The target was a CopG family transcriptional regulator from Streptomyces.

Target sequence: MGLFSRKPKTDGTTAVTISGEELSRAAHALNRGNQKPADDLVERAGRDEGLRRSIALRILGASIDQQ

Starting nanobody, numbered sequentially: EVQLVESGGGLVQAGGSLRLSCAASGFTSSIIAMDWYRQAPGKQRVVVASIISGGVILYSNSVKGRFTISRDNAKNTVYLQMNSLKPEDTAVYYCAAEEWSEIITSDPEYWGQGTQVTVSS

Folding the sequences together gives this model.
Amino acid sequence: MGLFSRKPKTDGTTAVTISGEELSRAAHALNRGNQKPADDLVERAGRDEGLRRSIALRILGASIDQQ
Amino acid sequence: EVQLVESGGGLVQAGGSLRLSCAASGFTSSIIAMDWYRQAPGKQRVVVASIISGGVILYSNSVKGRFTISRDNAKNTVYLQMNSLKPEDTAVYYCAAEEWSEIITSDPEYWGQGTQVTVSS
């Protein structure tokens, strides 16, 4: 047992699956000035701010890879 | 095996500066983001800064203008330069990493052990 505890975050109720195709499409739209597909993906997380952020980071990463 | 190792924490007087480092190793797929989180006594762990693939940087409002995240890709290391430190910045600071995955979770998968930052008045 270490001197720290890691945050126990193991339940699957805080996960979503978003395909690479969905992320790529949202990133493509974002690169053309249309944020709606990206906003729609983020809203799948509802009020879970961690999940919203994780989705947004994935979309931003894909957006950069396409430029 | 994935490892994230933080260093650079310590005790500093208000108004001072510290530089945190996070060395990453053992990843087998693309890292899409590296993050700094902090957890103050009795509070939830919250994100402070993120750097994503391609160099886009995000900060929380509480540290914007005072903290700077940067990355050295050759060393697989992320830094957090903390300037103008305040007692309310006192916390354990954690490095975290996010690998590519279609299964997306609330928290990053990989965490360091944490490094204590204490800012005295």

All structures and outcomes, whether gains, losses or ties, were computed rather than measured.

Trial 1 introduced p.Ser106Thr into the binder's CDR3. Ser106 had paired its backbone with target Thr14, hydrogen-bonded to Asp48 and rested against Gly50. The variant ranked far lower than the start. No reliable pose emerged, but the site may have been too tight for threonine's extra methyl group.

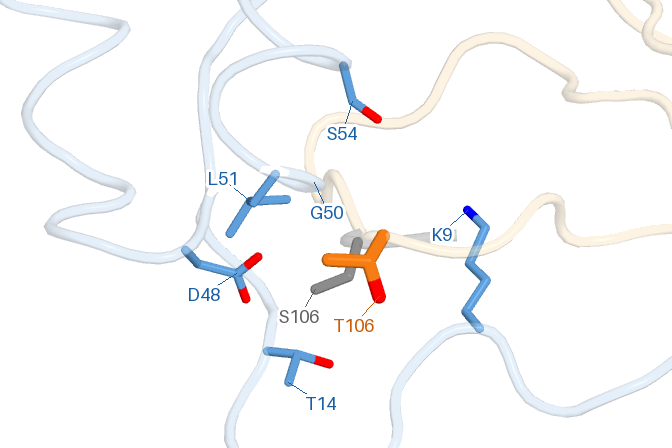
Substitution p.Ser106Thr, with the old side chain gray, the new one orange and target residues including Thr14, Asp48 and Gly50 blue. Each close-up shows one of several predicted models, with close polar atoms joined by dashes; some don't hold up in repeat predictions, and the text doesn't count them.

Trial 2 combined p.Ser106Tyr, at the same site, with p.Tyr110Lys, at a CDR3 position lacking steady target contact. The pair was predicted to impair binding severely. The complex was uncertain, although crowding by the ring at position 106 was plausible.

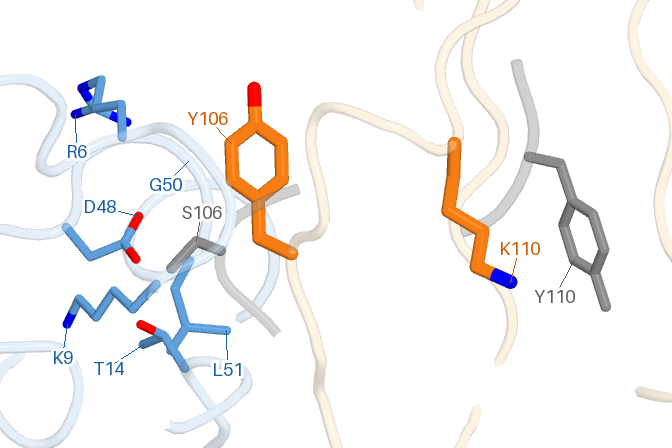
Substitutions p.Ser106Tyr and p.Tyr110Lys with target Thr14, Asp48 and Gly50.

Trial 3 altered CDR2 with p.Ser50Glu and p.Ile52Gln. Ser50 had hydrogen-bonded to target Arg53, while Ile52 lay against target Leu57, Leu60 and Ile64. A much weaker binder was expected. No dependable pose showed why, but a polar amide may have suited that hydrophobic helix face poorly.

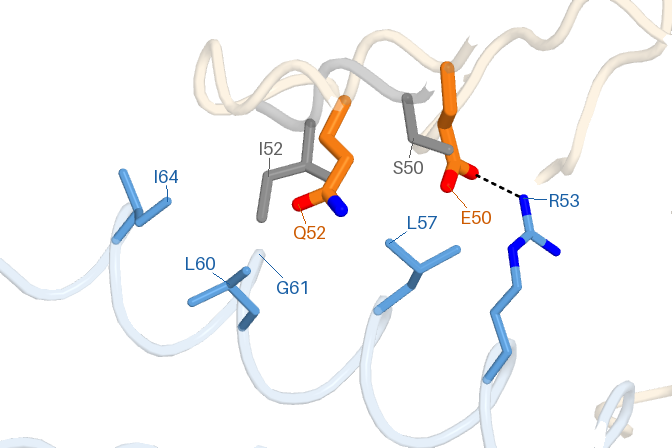
Substitutions p.Ser50Glu and p.Ile52Gln with target Arg53, Leu57, Leu60 and Ile64.

Trial 4 paired p.Ala33Trp in CDR1 with p.Ile104Thr in CDR3. Ala33 had grazed target Leu57; Ile104 had bonded backbone to backbone with target Val16 and nestled among Ile18, Leu51, Ser54, Ile55 and Arg58. The result was far inferior by the score and could not be placed confidently. Added bulk at 33 or lost hydrophobic surface at 104 could have been responsible.

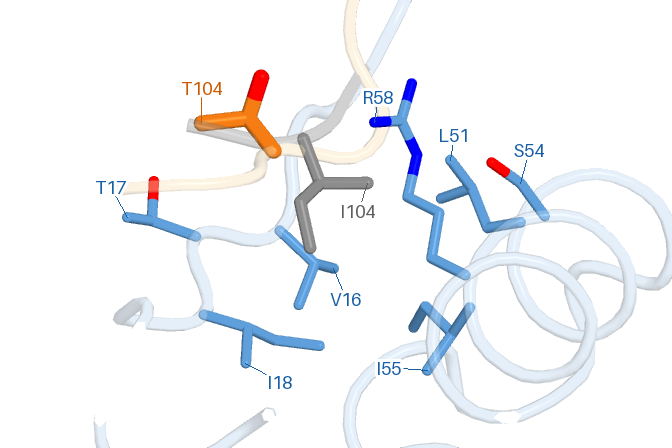
Substitution p.Ile104Thr with target Val16, Ile18, Leu51 and Ile55.

Trial 5 made p.Leu58Arg in CDR2 and p.Ser101Lys in CDR3. The leucine had brushed target Leu57, and the serine's backbone had hydrogen-bonded to target Arg58. This design ranked far lower. Its pose was unresolved, though added positive charge near target Arg53 and Arg58 may have been repulsive.

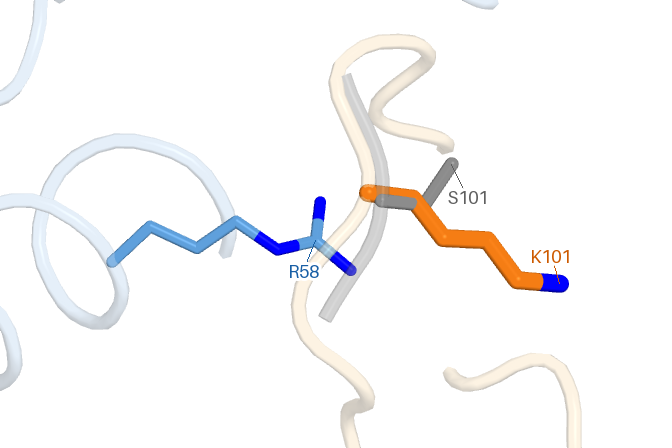
Substitution p.Ser101Lys with target Arg58.

Trial 6 brought p.Ile32Leu to CDR1 and p.Glu99Leu to CDR3. Both old residues had met target Arg58, Ile32 by packing and Glu99 through a backbone hydrogen bond. The pair was predicted to improve binding, and the variant became the incumbent, the design on which further trials were built. Leu32 reached target Leu57 as well as Arg58, and Leu99 kept the backbone bond, although binder Ser101 lost its own. Broader hydrophobic contact may have helped, but neither substitution was tested alone.

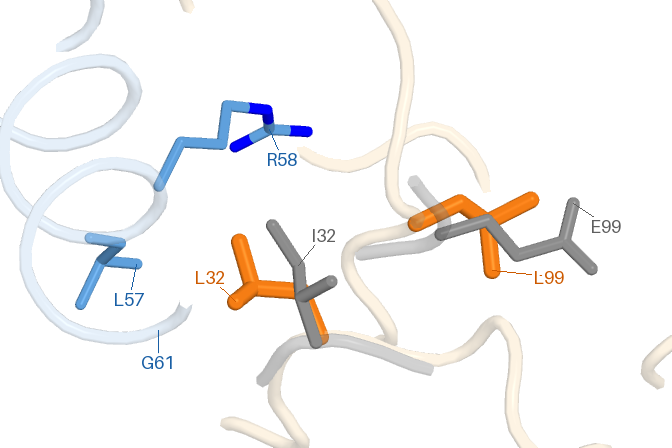
Substitutions p.Ile32Leu and p.Glu99Leu with target Leu57, Arg58 and Gly61.

Trial 7 tested p.Ile103Tyr in CDR3, where isoleucine had only skimmed the target strand of Ala15, Val16 and Thr17. The variant ranked higher and replaced the incumbent. Tyr103 settled against target Ala15, suggesting that a flat ring covered this small side chain more fully.

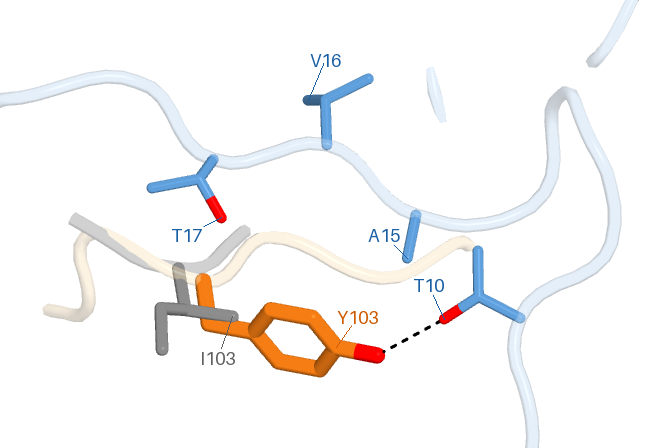
Substitution p.Ile103Tyr with target Ala15, Val16 and Thr17.

Trial 8 joined p.Ile52Leu to p.Ser101Gly. In the incumbent, Ile52 contacted target Leu57 and Leu60, and Ser101 scarcely reached target Arg58. A stronger binder was expected, and both substitutions were carried forward. Leu52 kept the same partners, while Gly101 had no steady one. Elsewhere, binder Leu58, Thr105 and Ser106 gained packing against target Leu60, Thr13 and Thr14, respectively, and Ser106 lost its bond to target Asp48. Glycine's flexibility or leucine's different branching may have let the loops seat more closely.

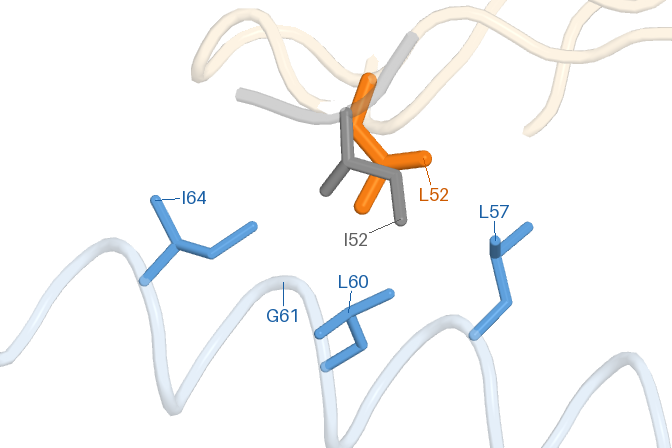
Substitution p.Ile52Leu with target Leu57, Leu60 and Ile64.

Trial 9 enlarged the ring lying on target Ala15 through p.Tyr103Trp. The variant was inferior to the incumbent by the score. Tryptophan still covered Ala15, so the contacts did not explain the decline.

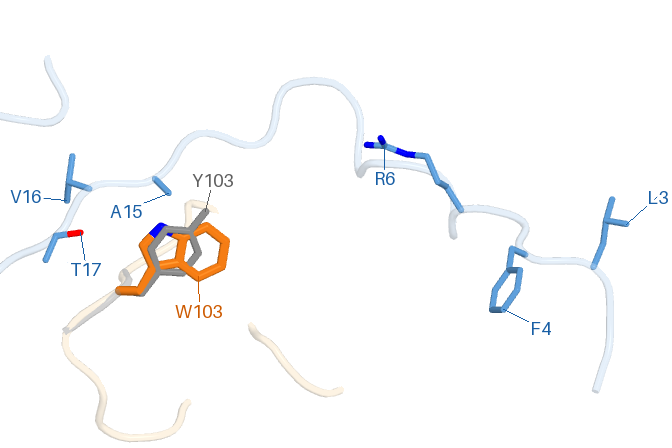
Substitution p.Tyr103Trp with target Ala15, Val16 and Thr17.

Trial 10 applied p.Ser106Gly and p.Glu109Asp to CDR3. Ser106 had hydrogen-bonded to target Thr14 and fitted against Gly50 and Leu51; Glu109 had grazed target Lys7. These substitutions were predicted to impair binding. Gly106 merely brushed the target helix, as did Asp109, and binder Thr105 lost its contacts with target Thr13 and Ser54. Removing the serine side chain probably loosened this stretch, though its effect was not isolated.

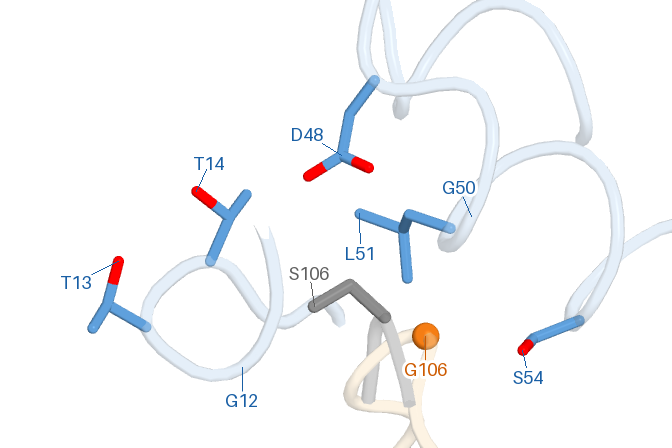
Substitution p.Ser106Gly with target Thr14, Gly50, Leu51 and Ser54.

Trial 11 combined p.Tyr103Asp with p.Asp107Ser, at CDR3 residues that had covered target Ala15 and hydrogen-bonded to target Thr13, respectively. The design ranked lower. Ser107 preserved that bond, while Asp103 traded the packing for a hydrogen bond to target Thr17, and binder Leu58 left target Leu60. The new polar contact perhaps failed to repay the lost packing.

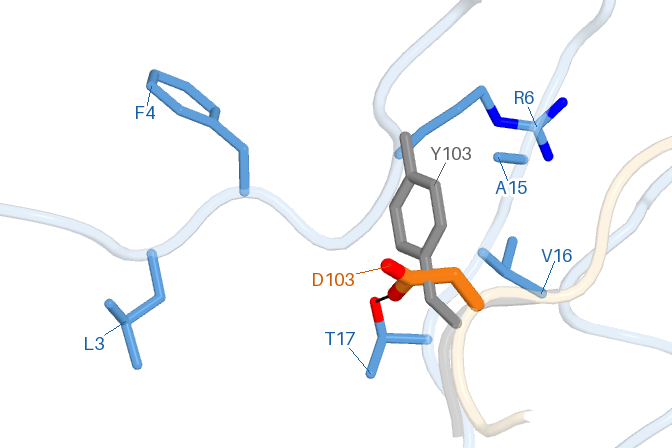
Substitution p.Tyr103Asp with target Ala15, Val16 and Thr17.

Trial 12 introduced p.Asp35Gln in CDR1 along with p.Ser106Phe. Asp35 had formed a salt bridge with target Arg53, and Ser106 had sat between target Thr14 and the helix. This was expected to be a far weaker binder. With no trustworthy pose, the lost charge and the bulky ring both remained possible causes.

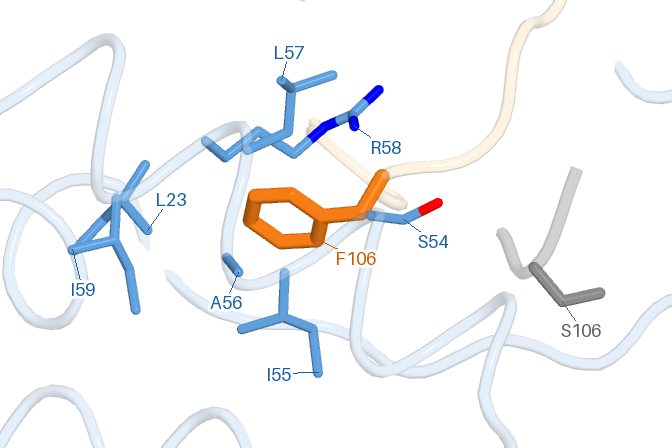
Substitution p.Ser106Phe, with the variant laid onto the earlier design's pose and target Ser54, Ile55, Leu57 and Arg58 drawn.

Trial 13 made p.Ser50Gln and p.Tyr103Ile, replacing the serine bonded to target Arg53 and the ring on target Ala15. The variant ranked about level with the incumbent, which was retained. Both new residues made only glancing contacts, and binder Asp35 lost its salt bridge to target Arg53. These losses left the tie unexplained, especially as trial 7 had favored tyrosine over isoleucine.

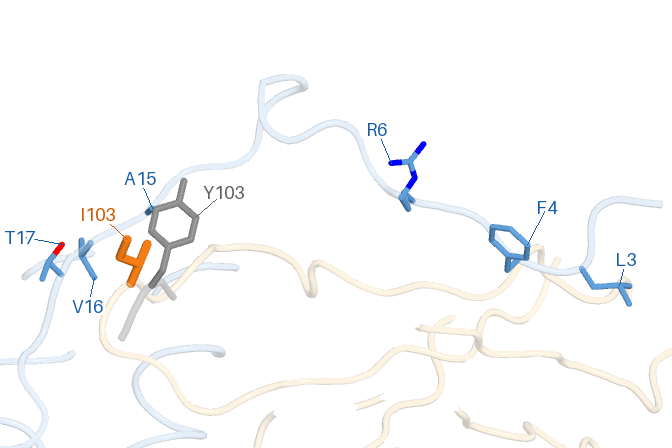
Substitution p.Tyr103Ile with target Ala15, Val16 and Thr17.

Trial 14 tested p.Glu98Trp in CDR3. The glutamate had formed salt bridges with target Arg53 and Arg58 while leaning on Leu57. Predicted binding was greatly impaired. Trp98 lay against target Ser54 and Leu57 but made neither bridge, suggesting that packing could not replace negative charge between the arginines.

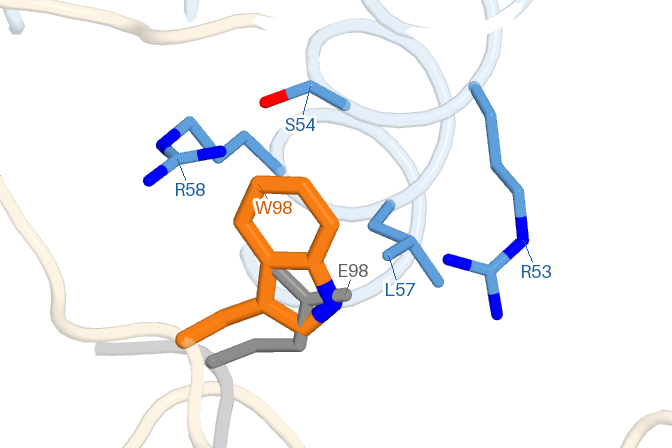
Substitution p.Glu98Trp with target Arg53, Ser54, Leu57 and Arg58.

Trial 15 paired p.Glu102Tyr with p.Ile104Trp in CDR3. Glu102 had hydrogen-bonded to the target backbone at Ile18 and Gly20; Ile104 had paired with target Val16 and tucked between Ile18 and the helix. By the score, the variant was far inferior. It had no convincing pose, but tryptophan may have overfilled the space at 104, and tyrosine may have disrupted the bond to target Gly20.

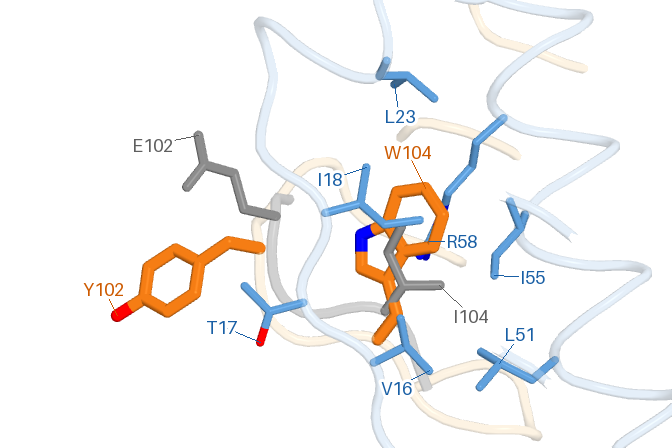
Substitutions p.Glu102Tyr and p.Ile104Trp with target Val16, Ile18, Ile55 and Arg58.

Trial 16 changed CDR3 with p.Trp100Asp and p.Ser106Pro. Trp100 had covered target Arg58, Gly61 and Ala62, and Ser106 had hydrogen-bonded to target Thr14. The design ranked far lower. Asp100 hardly reached target Arg58, while Pro106 remained packed but lost the bonds to target Thr14. Proline has neither a backbone NH nor a hydroxyl, and this may have compounded the loss of tryptophan's broad surface.

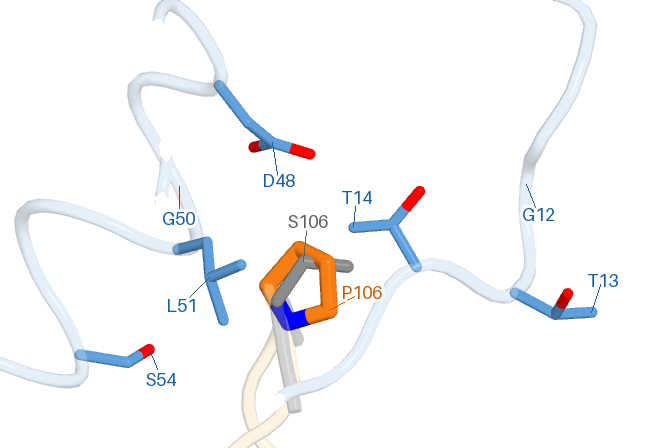
Substitution p.Ser106Pro with target Thr14, Asp48, Gly50 and Leu51.

Trial 17 combined p.Asp107Glu and p.Glu109Tyr. Asp107 had hydrogen-bonded to target Thr13, and Glu109 had lightly touched target Lys7. Predicted binding was essentially unchanged, so the incumbent stayed. Glu107 only grazed target Thr13 and Tyr109 found no steady partner, suggesting that these contacts contributed little.

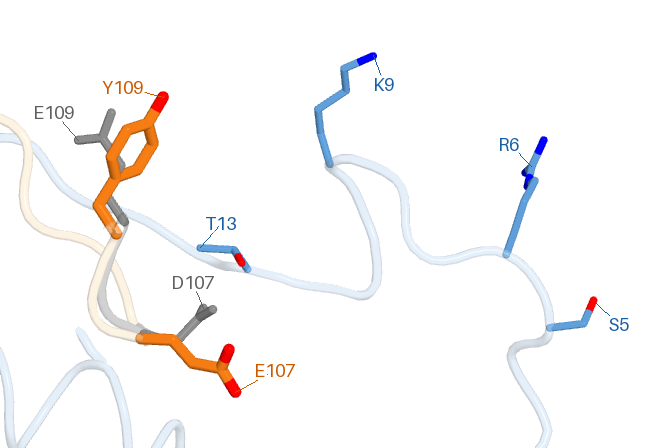
Substitutions p.Asp107Glu and p.Glu109Tyr with target Ser5, Arg6, Lys9 and Thr13.

The best design overall came from trial 8 and ranked far higher than the start, with a confidently predicted interface. It carried p.Ile32Leu, p.Ile52Leu, p.Glu99Leu, p.Ser101Gly and p.Ile103Tyr.

Final sequence: EVQLVESGGGLVQAGGSLRLSCAASGFTSSILAMDWYRQAPGKQRVVVASILSGGVILYSNSVKGRFTISRDNAKNTVYLQMNSLKPEDTAVYYCAAELWGEYITSDPEYWGQGTQVTVSS

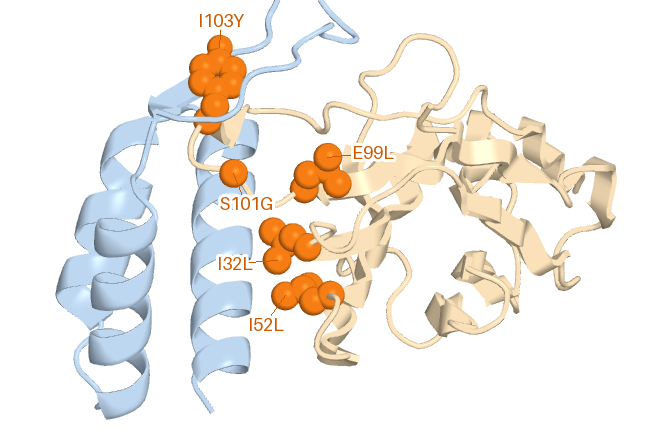
The final complex, with the target pale blue, the binder pale orange and the side chains differing from the start as orange spheres.

The predictions favored a binder whose CDR3 ran along the target strand, with Glu102, Ile104 and Ser106 pairing their backbones with target Ile18, Val16 and Thr14. Within that stretch, they preferred tyrosine at 103, a medium hydrophobic side chain at 104 and a small, hydrogen-bonding serine at 106. Against the helix, they favored acidic Asp35 and Glu98 facing the target's arginines, leucines at 32, 52 and 58 over target Leu57 and Leu60, and a broad Trp100 over target Gly61 and Ala62.

Single substitutions supported the preferences at binder positions 98, 103 and 106; the rest depended on paired changes and modelled contacts. Positions 107 and 109 appeared more tolerant. The predictions argued against replacing Ser106, removing the charge of Glu98 or enlarging Tyr103 and, less certainly, against making the hydrophobic contacts polar or adding positive charge near the target's arginines.